# Minibinder design against a Lysobacter winged helix regulator

The target is a winged helix family transcriptional regulator from Lysobacter.

Target sequence: MGDLTLRTMTCPDPPLLVFDDIAIDLNGRRLLRAGEEQPLDPRAFAVLCLLARSPGQVFSPEEILDEVWGHRRVPPGAVGQIVGVLRAALGDDVHQPRYLHAVRGYGYRFDRPDG

Starting binder sequence: SPEERRRAKIKRALEALKVLLKETKKSSKALRVSAEFAQELKVLIAQAMVELLKKRPDLRRVERIAEELKRKVRGMPNALRALEGFIRELKKI

Structure prediction before any mutation:
Amino acid sequence: MGDLTLRTMTCPDPPLLVFDDIAIDLNGRRLLRAGEEQPLDPRAFAVLCLLARSPGQVFSPEEILDEVWGHRRVPPGAVGQIVGVLRAALGDDVHQPRYLHAVRGYGYRFDRPDG
Amino acid sequence: SPEERRRAKIKRALEALKVLLKETKKSSKALRVSAEFAQELKVLIAQAMVELLKKRPDLRRVERIAEELKRKVRGMPNALRALEGFIRELKKI
Repeated sequence: MGDLTLRTMTCPDPPLLVFDDIAIDLNGRRLLRAGEEQPLDPRAFAVLCLLARSPGQVFSPEEILDEVWGHRRVPPGAVGQIVGVLRAALGDDVHQPRYLHAVRGYGYRFDRPDG
Repeated sequence: SPEERRRAKIKRALEALKVLLKETKKSSKALRVSAEFAQELKVLIAQAMVELLKKRPDLRRVERIAEELKRKVRGMPNALRALEGFIRELKKI
């Protein structure tokens, strides 16, 4: 309510994370790579958002399950499978990752290269 | 159908934005622009793309983004040319 009077014609856009050739439209739930939309199911997109909103923070598989599934009754390796889907959508290489890092013994971290 | 024709026009505008994204990246590197300036261009282009991808895009917002891009790329002839191509496609919608 308080920011409606005399606002500029530029509405607050949904949060948009942009780096390299990647754009993550957090509200529209879109991932673009080089301008091409990369299809992700809602759970995969939610994991991407969790990690990308907190760059540098390591999330354990359990934390990811708690935040995204709300429970831990999932097939073994479900988080790892989603991380693999995200790597493909981001054009990331599991052996020399730019964005999604497996931190052995701890979990996963998302790095954003800065300008 | 009219809806299909409109979607085809939006698709062509999105293709022009992809050309612009590639060209601004190349020009930014060649001209050694600041990381902040290059980031501003990327953000504006991404904002235009995500708006055009909506079910009901606000074309006035996209036009405002294009005008801001035009001001920013005046010193980048190849990027400006790509932007003018996008503006031509945008006007057809």

All structures and binding effects described here come from computation, not measurement.

## Design 1: Leu21→Ala + Val73→Leu

Leu21, in the binder's first helix, rests against target loop residue Ala34. Val73, in its third helix, has no lasting target contact. Predicted affinity after these mutations stands below that of the starting design.

Neither new residue holds a contact. Alanine is probably too short to reach the loop, though the two mutations are not tested separately.

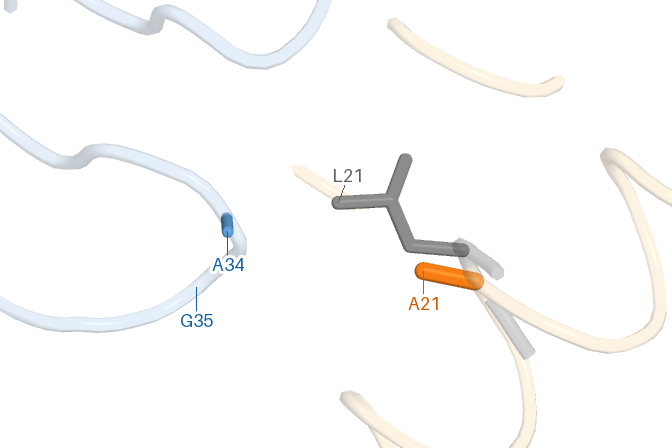
Leu21→Ala near target Ala34 and Gly35, with the old side chain gray, the new one orange and target residues blue. Here and below, any dashes link polar atoms that lie close in one sampled model; the text follows the consensus of the predictions, so the two can differ.

## Design 2: Leu21→Ala + Val50→Ser + Arg64→Lys

Binder Leu21 meets target Ala34, while Val50, in the second helix, lies against target Asp25. Third-helix Arg64 is off the interface. This design is predicted to bind far more loosely than the start.

No reliable bound arrangement emerges. Shrinking two hydrophobic contact residues at once may remove too much buried surface.

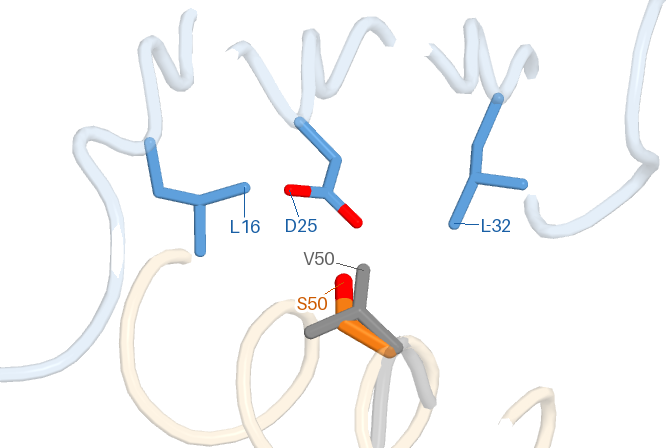
Val50→Ser, laid onto the earlier pose, with target Leu16, Asp25 and Leu32.

## Design 3: Met49→Ser + Val50→Ser

In the binder's second helix, Met49 covers target Leu32 and Gly35, and Val50 meets target Asp25. The computed effect on binding is strongly detrimental relative to the start.

The binder cannot be placed with confidence. Two small polar serines are probably poor partners for a strand surface that includes a leucine.

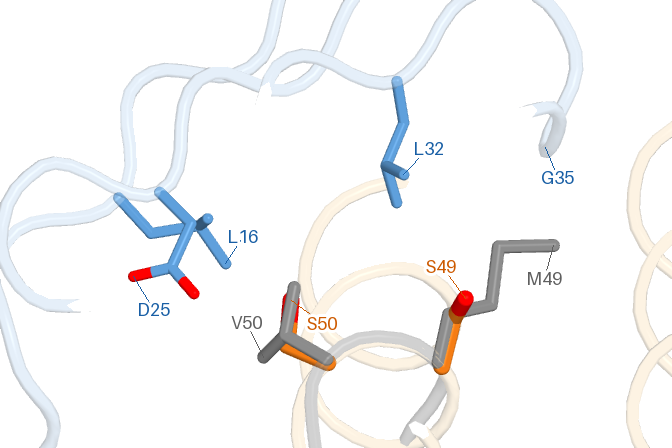
Met49→Ser + Val50→Ser, laid onto the earlier pose, with target Leu16, Asp25, Leu32 and Gly35.

## Design 4: Val43→Trp + Arg61→Lys

The binder's second-helix Val43 sits against target strand residue Val18, while its third-helix Arg61 has no stable partner. The variant is predicted to lower affinity relative to the start.

Trp43 keeps target Val18 and also reaches Leu16, and binder Lys61 stays unengaged. The wider contact does not explain the loss, although the bulky ring may fit awkwardly.

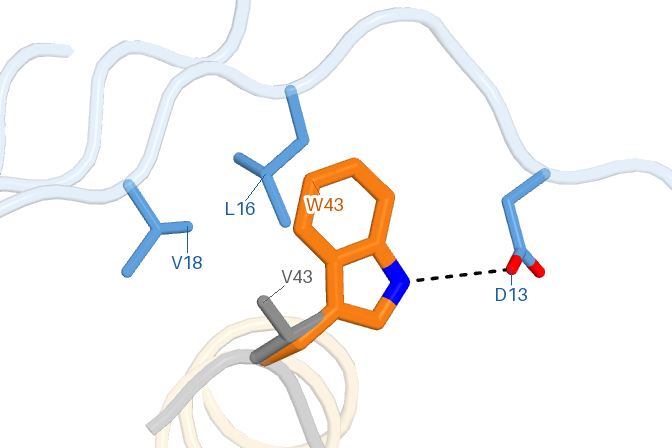
Val43→Trp with target Asp13, Leu16 and Val18.

## Design 5: Lys18→Asn + Lys42→Trp

The binder's first-helix Lys18 lies along target Gly35 and Glu36, forming a salt bridge with the latter. Its second-helix Lys42 grazes target Val18 and Asp20. Modelled affinity stands far below that of the start.

The bound geometry is uncertain. Both mutations remove a positive charge beside an acidic target residue, a plausible cause.

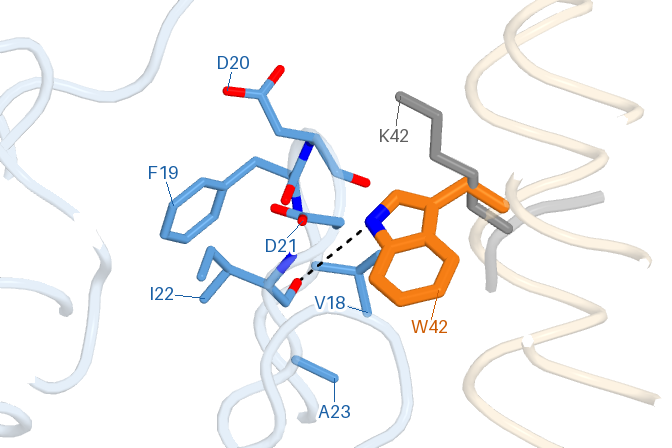
Lys42→Trp beside the target stretch from Val18 to Ala23.

## Design 6: Lys18→Glu + Gln39→Met + Leu53→Phe

Binder Lys18 pairs with target Glu36. In the binder's second helix, Gln39 hydrogen-bonds to the backbone of target Val18, and Leu53 contacts target Arg30 and Leu32, with a backbone hydrogen bond to the arginine. Binding is expected to be much looser than at the start.

No dependable pose results. Glutamate likely repels target Glu36, and methionine cannot replace glutamine's hydrogen bond, so the phenylalanine's share is unclear.

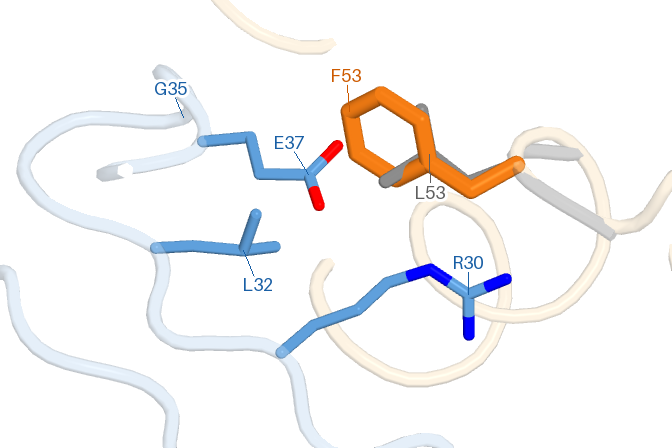
Leu53→Phe, laid onto the earlier pose, with target Arg30, Leu32, Gly35 and Glu37.

## Design 7: Leu21→Thr + Lys42→Arg + Leu53→Trp + Arg64→Leu

Binder Leu21 contacts target Ala34, Lys42 brushes target Val18 and Asp20, and Leu53 engages target Arg30 and Leu32. Binder Arg64 has no steady partner. The predicted effect on binding is severely detrimental compared with the start.

The model finds no convincing placement. Tryptophan may be too large for position 53, but any of the four mutations could contribute.

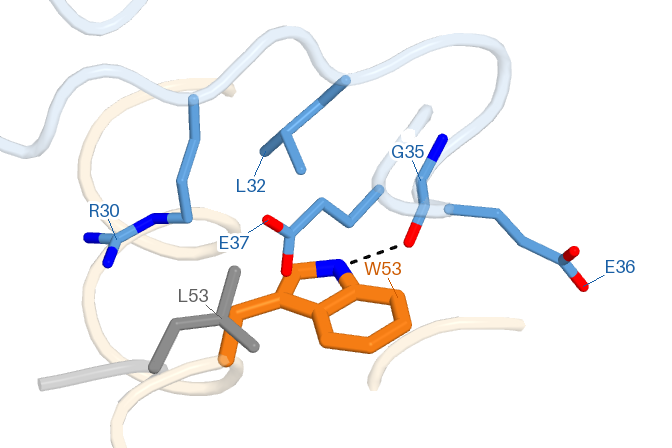
Leu53→Trp with target Arg30, Leu32 and Gly35 through Glu37.

## Design 8: Arg32→Gly + Ala35→Arg + Lys55→Arg

Arg32 and Lys55 lie in binder loops and Ala35 in its second helix, all without persistent target contact. The variant is predicted to enhance affinity over the start, and all three mutations carry forward.

Binder Arg35 just reaches target Asp114, and the unchanged binder Lys42 gains a hydrogen bond to the backbone of target Gly115. The mutated loop residues remain unengaged. Attraction to the target's acidic C-terminal end may help, though the gain belongs to the set.

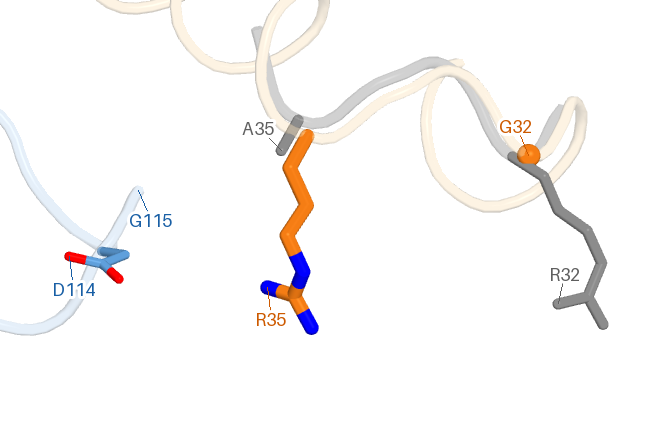
Ala35→Arg + Arg32→Gly with target Asp114 and Gly115.

## Design 9: Leu21→Ala + Arg61→Tyr

In design 8, now the best design so far, binder Leu21 lightly touches target Ala34 and Gly35, and binder Arg61 holds no contact. Predicted affinity after the mutations stands below that of design 8.

Neither replacement engages the target, and binder Lys42 loses its bond to target Gly115. As in design 1, the result suggests that leucine's modest loop contact is useful.

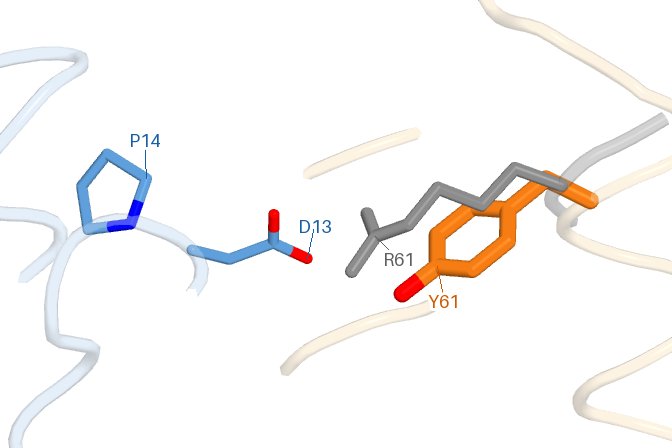
Arg61→Tyr with target Asp13 and Pro14.

## Design 10: Lys18→Leu + Leu53→Met

Binder Lys18 supplies the salt bridge to target Glu36, and binder Leu53 sits against target Arg30 and Leu32. This pair is predicted to bind far more loosely than design 8.

The complex has no trustworthy pose. Leucine cannot form the salt bridge, and every design replacing Lys18 has fared badly, which implicates the lost charge without isolating it.

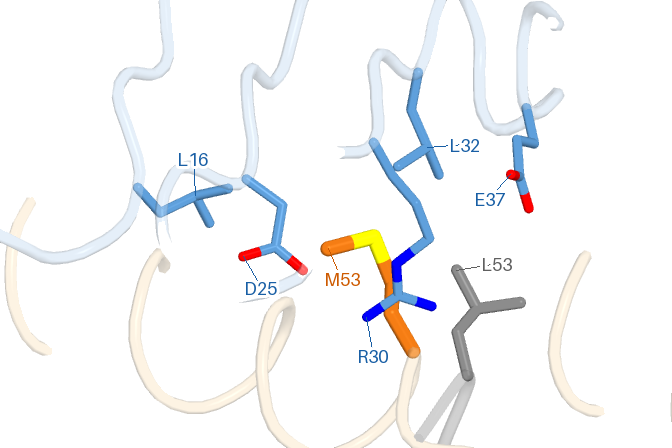
Leu53→Met with target Leu16, Asp25, Arg30, Leu32 and Glu37.

## Design 11: Leu21→Ile + Arg60→Tyr + Arg61→Tyr + Arg64→Ser

Binder Leu21 skims target Ala34 and Gly35, while the three third-helix arginines make no lasting contact. The computed effect on binding is detrimental relative to design 8.

Ile21 keeps the light touch, and the other replacements stay unengaged. Binder Arg35 settles against target Asp114, but binder Met49 leaves target Leu32. That lost packing, or reduced positive charge against an acidic site, may account for the decline.

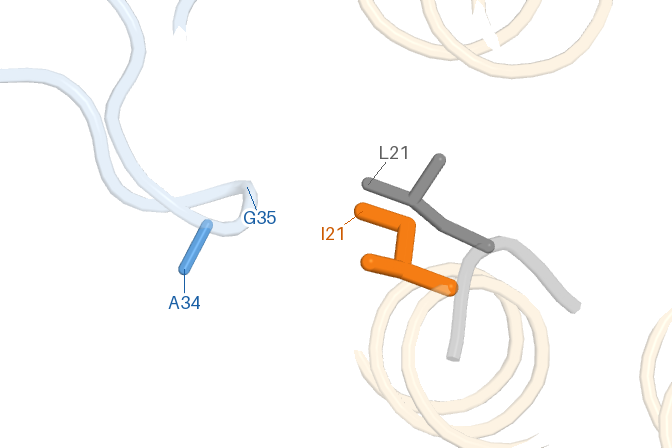
Leu21→Ile with target Ala34 and Gly35.

## Design 12: Leu21→Phe + Val50→Leu

Binder Leu21 grazes target Ala34 and Gly35, and binder Val50 rests on target Asp25. The variant is predicted to lower affinity sharply from design 8.

Leu50 spreads across target Leu16, Asp25, Arg30 and Leu32. Phe21 moves to target Asp21, and binder Lys42 loses its bond to target Gly115. The redirected ring may outweigh any benefit from the broader packing.

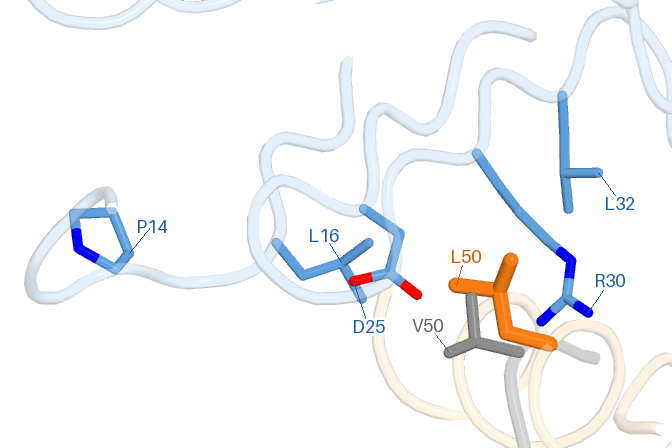
Val50→Leu with target Pro14, Leu16, Asp25, Arg30 and Leu32.

## Design 13: Leu21→Phe + Gln47→Lys

Binder Leu21 sits lightly on target Ala34 and Gly35, while second-helix Gln47 just meets target Leu16. Modelled affinity stands far below that of design 8.

Lys47 keeps the same marginal contact, and Phe21 again turns to target Asp21. Phenylalanine is the shared suspect in designs 12 and 13, perhaps because a carboxylate is a poor partner for its nonpolar ring.

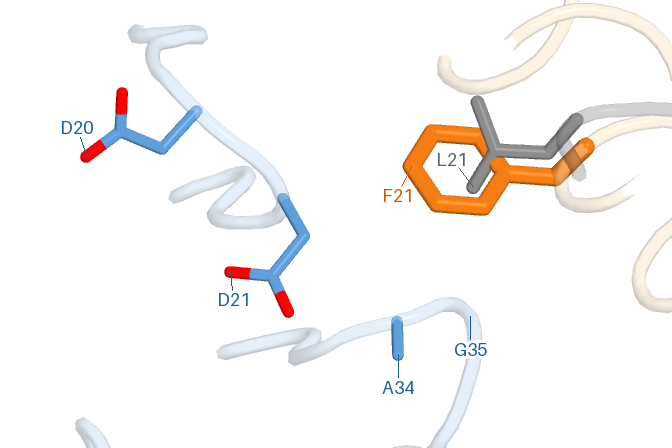
Leu21→Phe with target Asp20, Asp21, Ala34 and Gly35.

## Design 14: Leu21→Phe + Arg35→His + Val43→Asn + Arg61→Gln

Binder Leu21 brushes target Ala34 and Gly35, Arg35 grazes target Asp114, and Val43 lies against target Val18. Binder Arg61 is unengaged. Binding is expected to be far looser than for design 8.

No clear bound arrangement is found. Besides carrying the suspect phenylalanine, this design makes a hydrophobic contact polar and removes positive charge, so several penalties may combine.

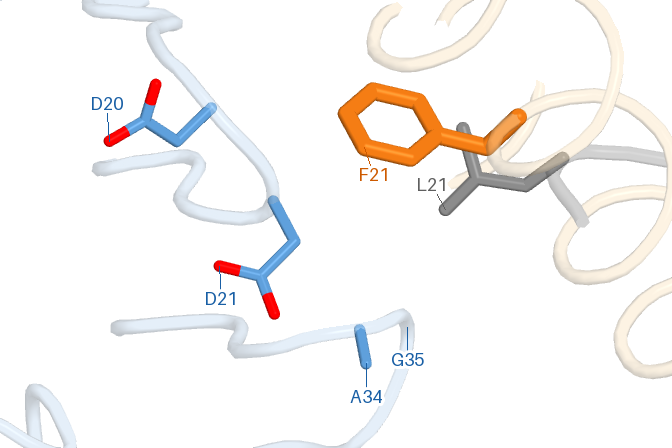
Leu21→Phe in this variant, with target Asp20, Asp21, Ala34 and Gly35.

## Design 15: Gln39→Ser + Ala46→Ile + Leu53→Tyr

Along the binder's second helix, Gln39 bonds to the backbone of target Val18, Ala46 skims target Leu16, Val18 and Ala23, and Leu53 engages target Arg30 and Leu32. The predicted effect on binding is strongly detrimental relative to design 8.

The binder shifts. Tyr53 keeps leucine's contacts, adds target Glu37 and hydrogen-bonds to the backbone of target Gly35, while Ile46 presses on target Ala23. However, Ser39 disengages, binder Lys42 loses target Gly115, and binder Met49 loses target Leu32. The larger side chains may gain local contacts by displacing the helix.

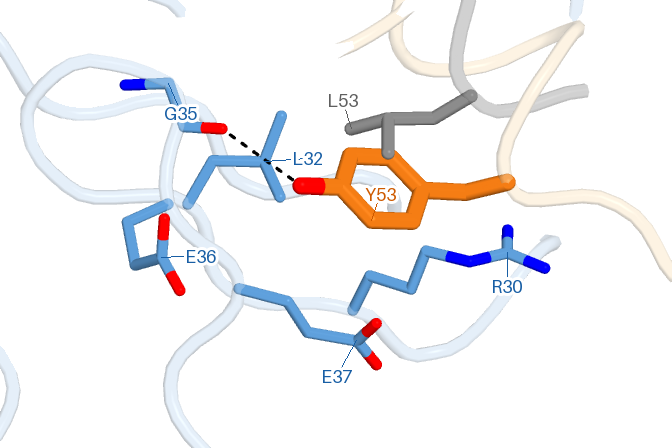
Leu53→Tyr with target Arg30, Leu32 and Gly35 through Glu37.

## Design 16: Met49→Thr + Val50→Leu + Lys70→Arg + Val73→Leu

Binder Met49 covers target Leu32 and Gly35, and Val50 meets target Asp25. Third-helix Lys70 and Val73 are off the interface. The variant is predicted to enhance affinity over design 8, and all four mutations carry forward.

Leu50 again spans target Leu16, Asp25, Arg30 and Leu32. Thr49 retains only target Leu32, which binder Leu53 now releases, and binder Arg70 and Leu73 stay unengaged. Fuller coverage of the strands by Leu50 is a plausible contributor, possibly masked by Phe21 in design 12, but no variant isolates it.

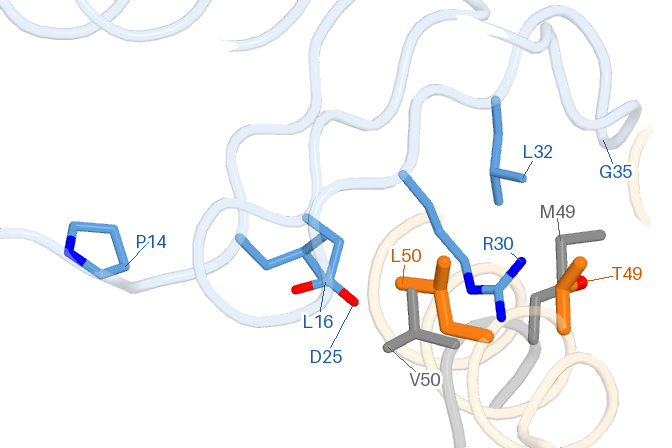
Val50→Leu + Met49→Thr with target Leu16, Asp25, Arg30, Leu32 and Gly35.

## Design 17: Ala38→Tyr + Gly75→Arg

Neither Ala38, in the binder's second helix, nor Gly75, in a binder loop, holds a target contact. Predicted affinity stands above that of design 16, the best design so far, and both mutations are kept.

The new side chains also lack stable contacts, but binder Lys42 now lies against target Val18. The benefit may be indirect, and the contacts do not show which mutation provides it.

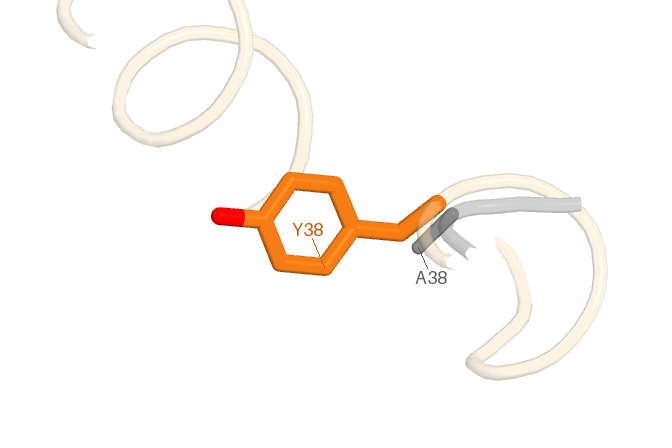
Ala38→Tyr, with no target residue close enough to be drawn.

## What the predictions favor

Design 17 is the best overall, with a confidently modelled interface and predicted binding far better than at the start. It combines the mutations of designs 8, 16 and 17.

Final binder sequence: SPEERRRAKIKRALEALKVLLKETKKSSKALGVSREFYQELKVLIAQATLELLKRRPDLRRVERIAEELRRKLRRMPNALRALEGFIRELKKI

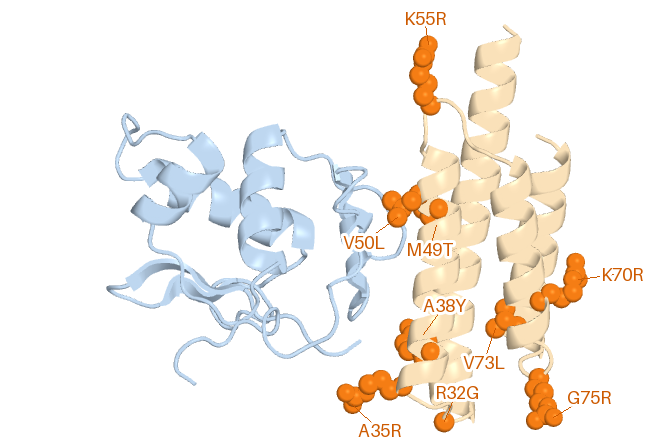
The final complex, with the target pale blue, the binder pale orange and side chains that differ from the start as orange spheres.

The predictions favor a binder whose second helix lays medium-sized aliphatic side chains across the target's strands. Binder Val43 meets target Val18, binder Leu50 covers target Leu16, Asp25, Arg30 and Leu32, and binder Leu53 holds target Arg30 through packing and a backbone hydrogen bond. Binder position 49 accepts methionine or threonine against target Leu32.

Polar contacts surround that patch. Binder Lys18 forms a salt bridge with target Glu36, Gln39 bonds to the backbone of target Val18, and Lys42 bonds to the backbones of target Asp20 and Gly115. Leucine remains the preferred residue at binder position 21, beside target Ala34. Binder Glu15 still sits near the like-charged target Glu36, an untested opportunity, and positions outside the interface deserve attention because every improvement includes some.

The predictions disfavor designs that remove the charge at binder position 18, put alanine or phenylalanine at 21, put serine at 50, or place aromatic rings at 43 or 53. These preferences are inferred from combined mutations. Added contacts appear to help only when the existing hydrogen bonds, salt bridge and overall pose survive.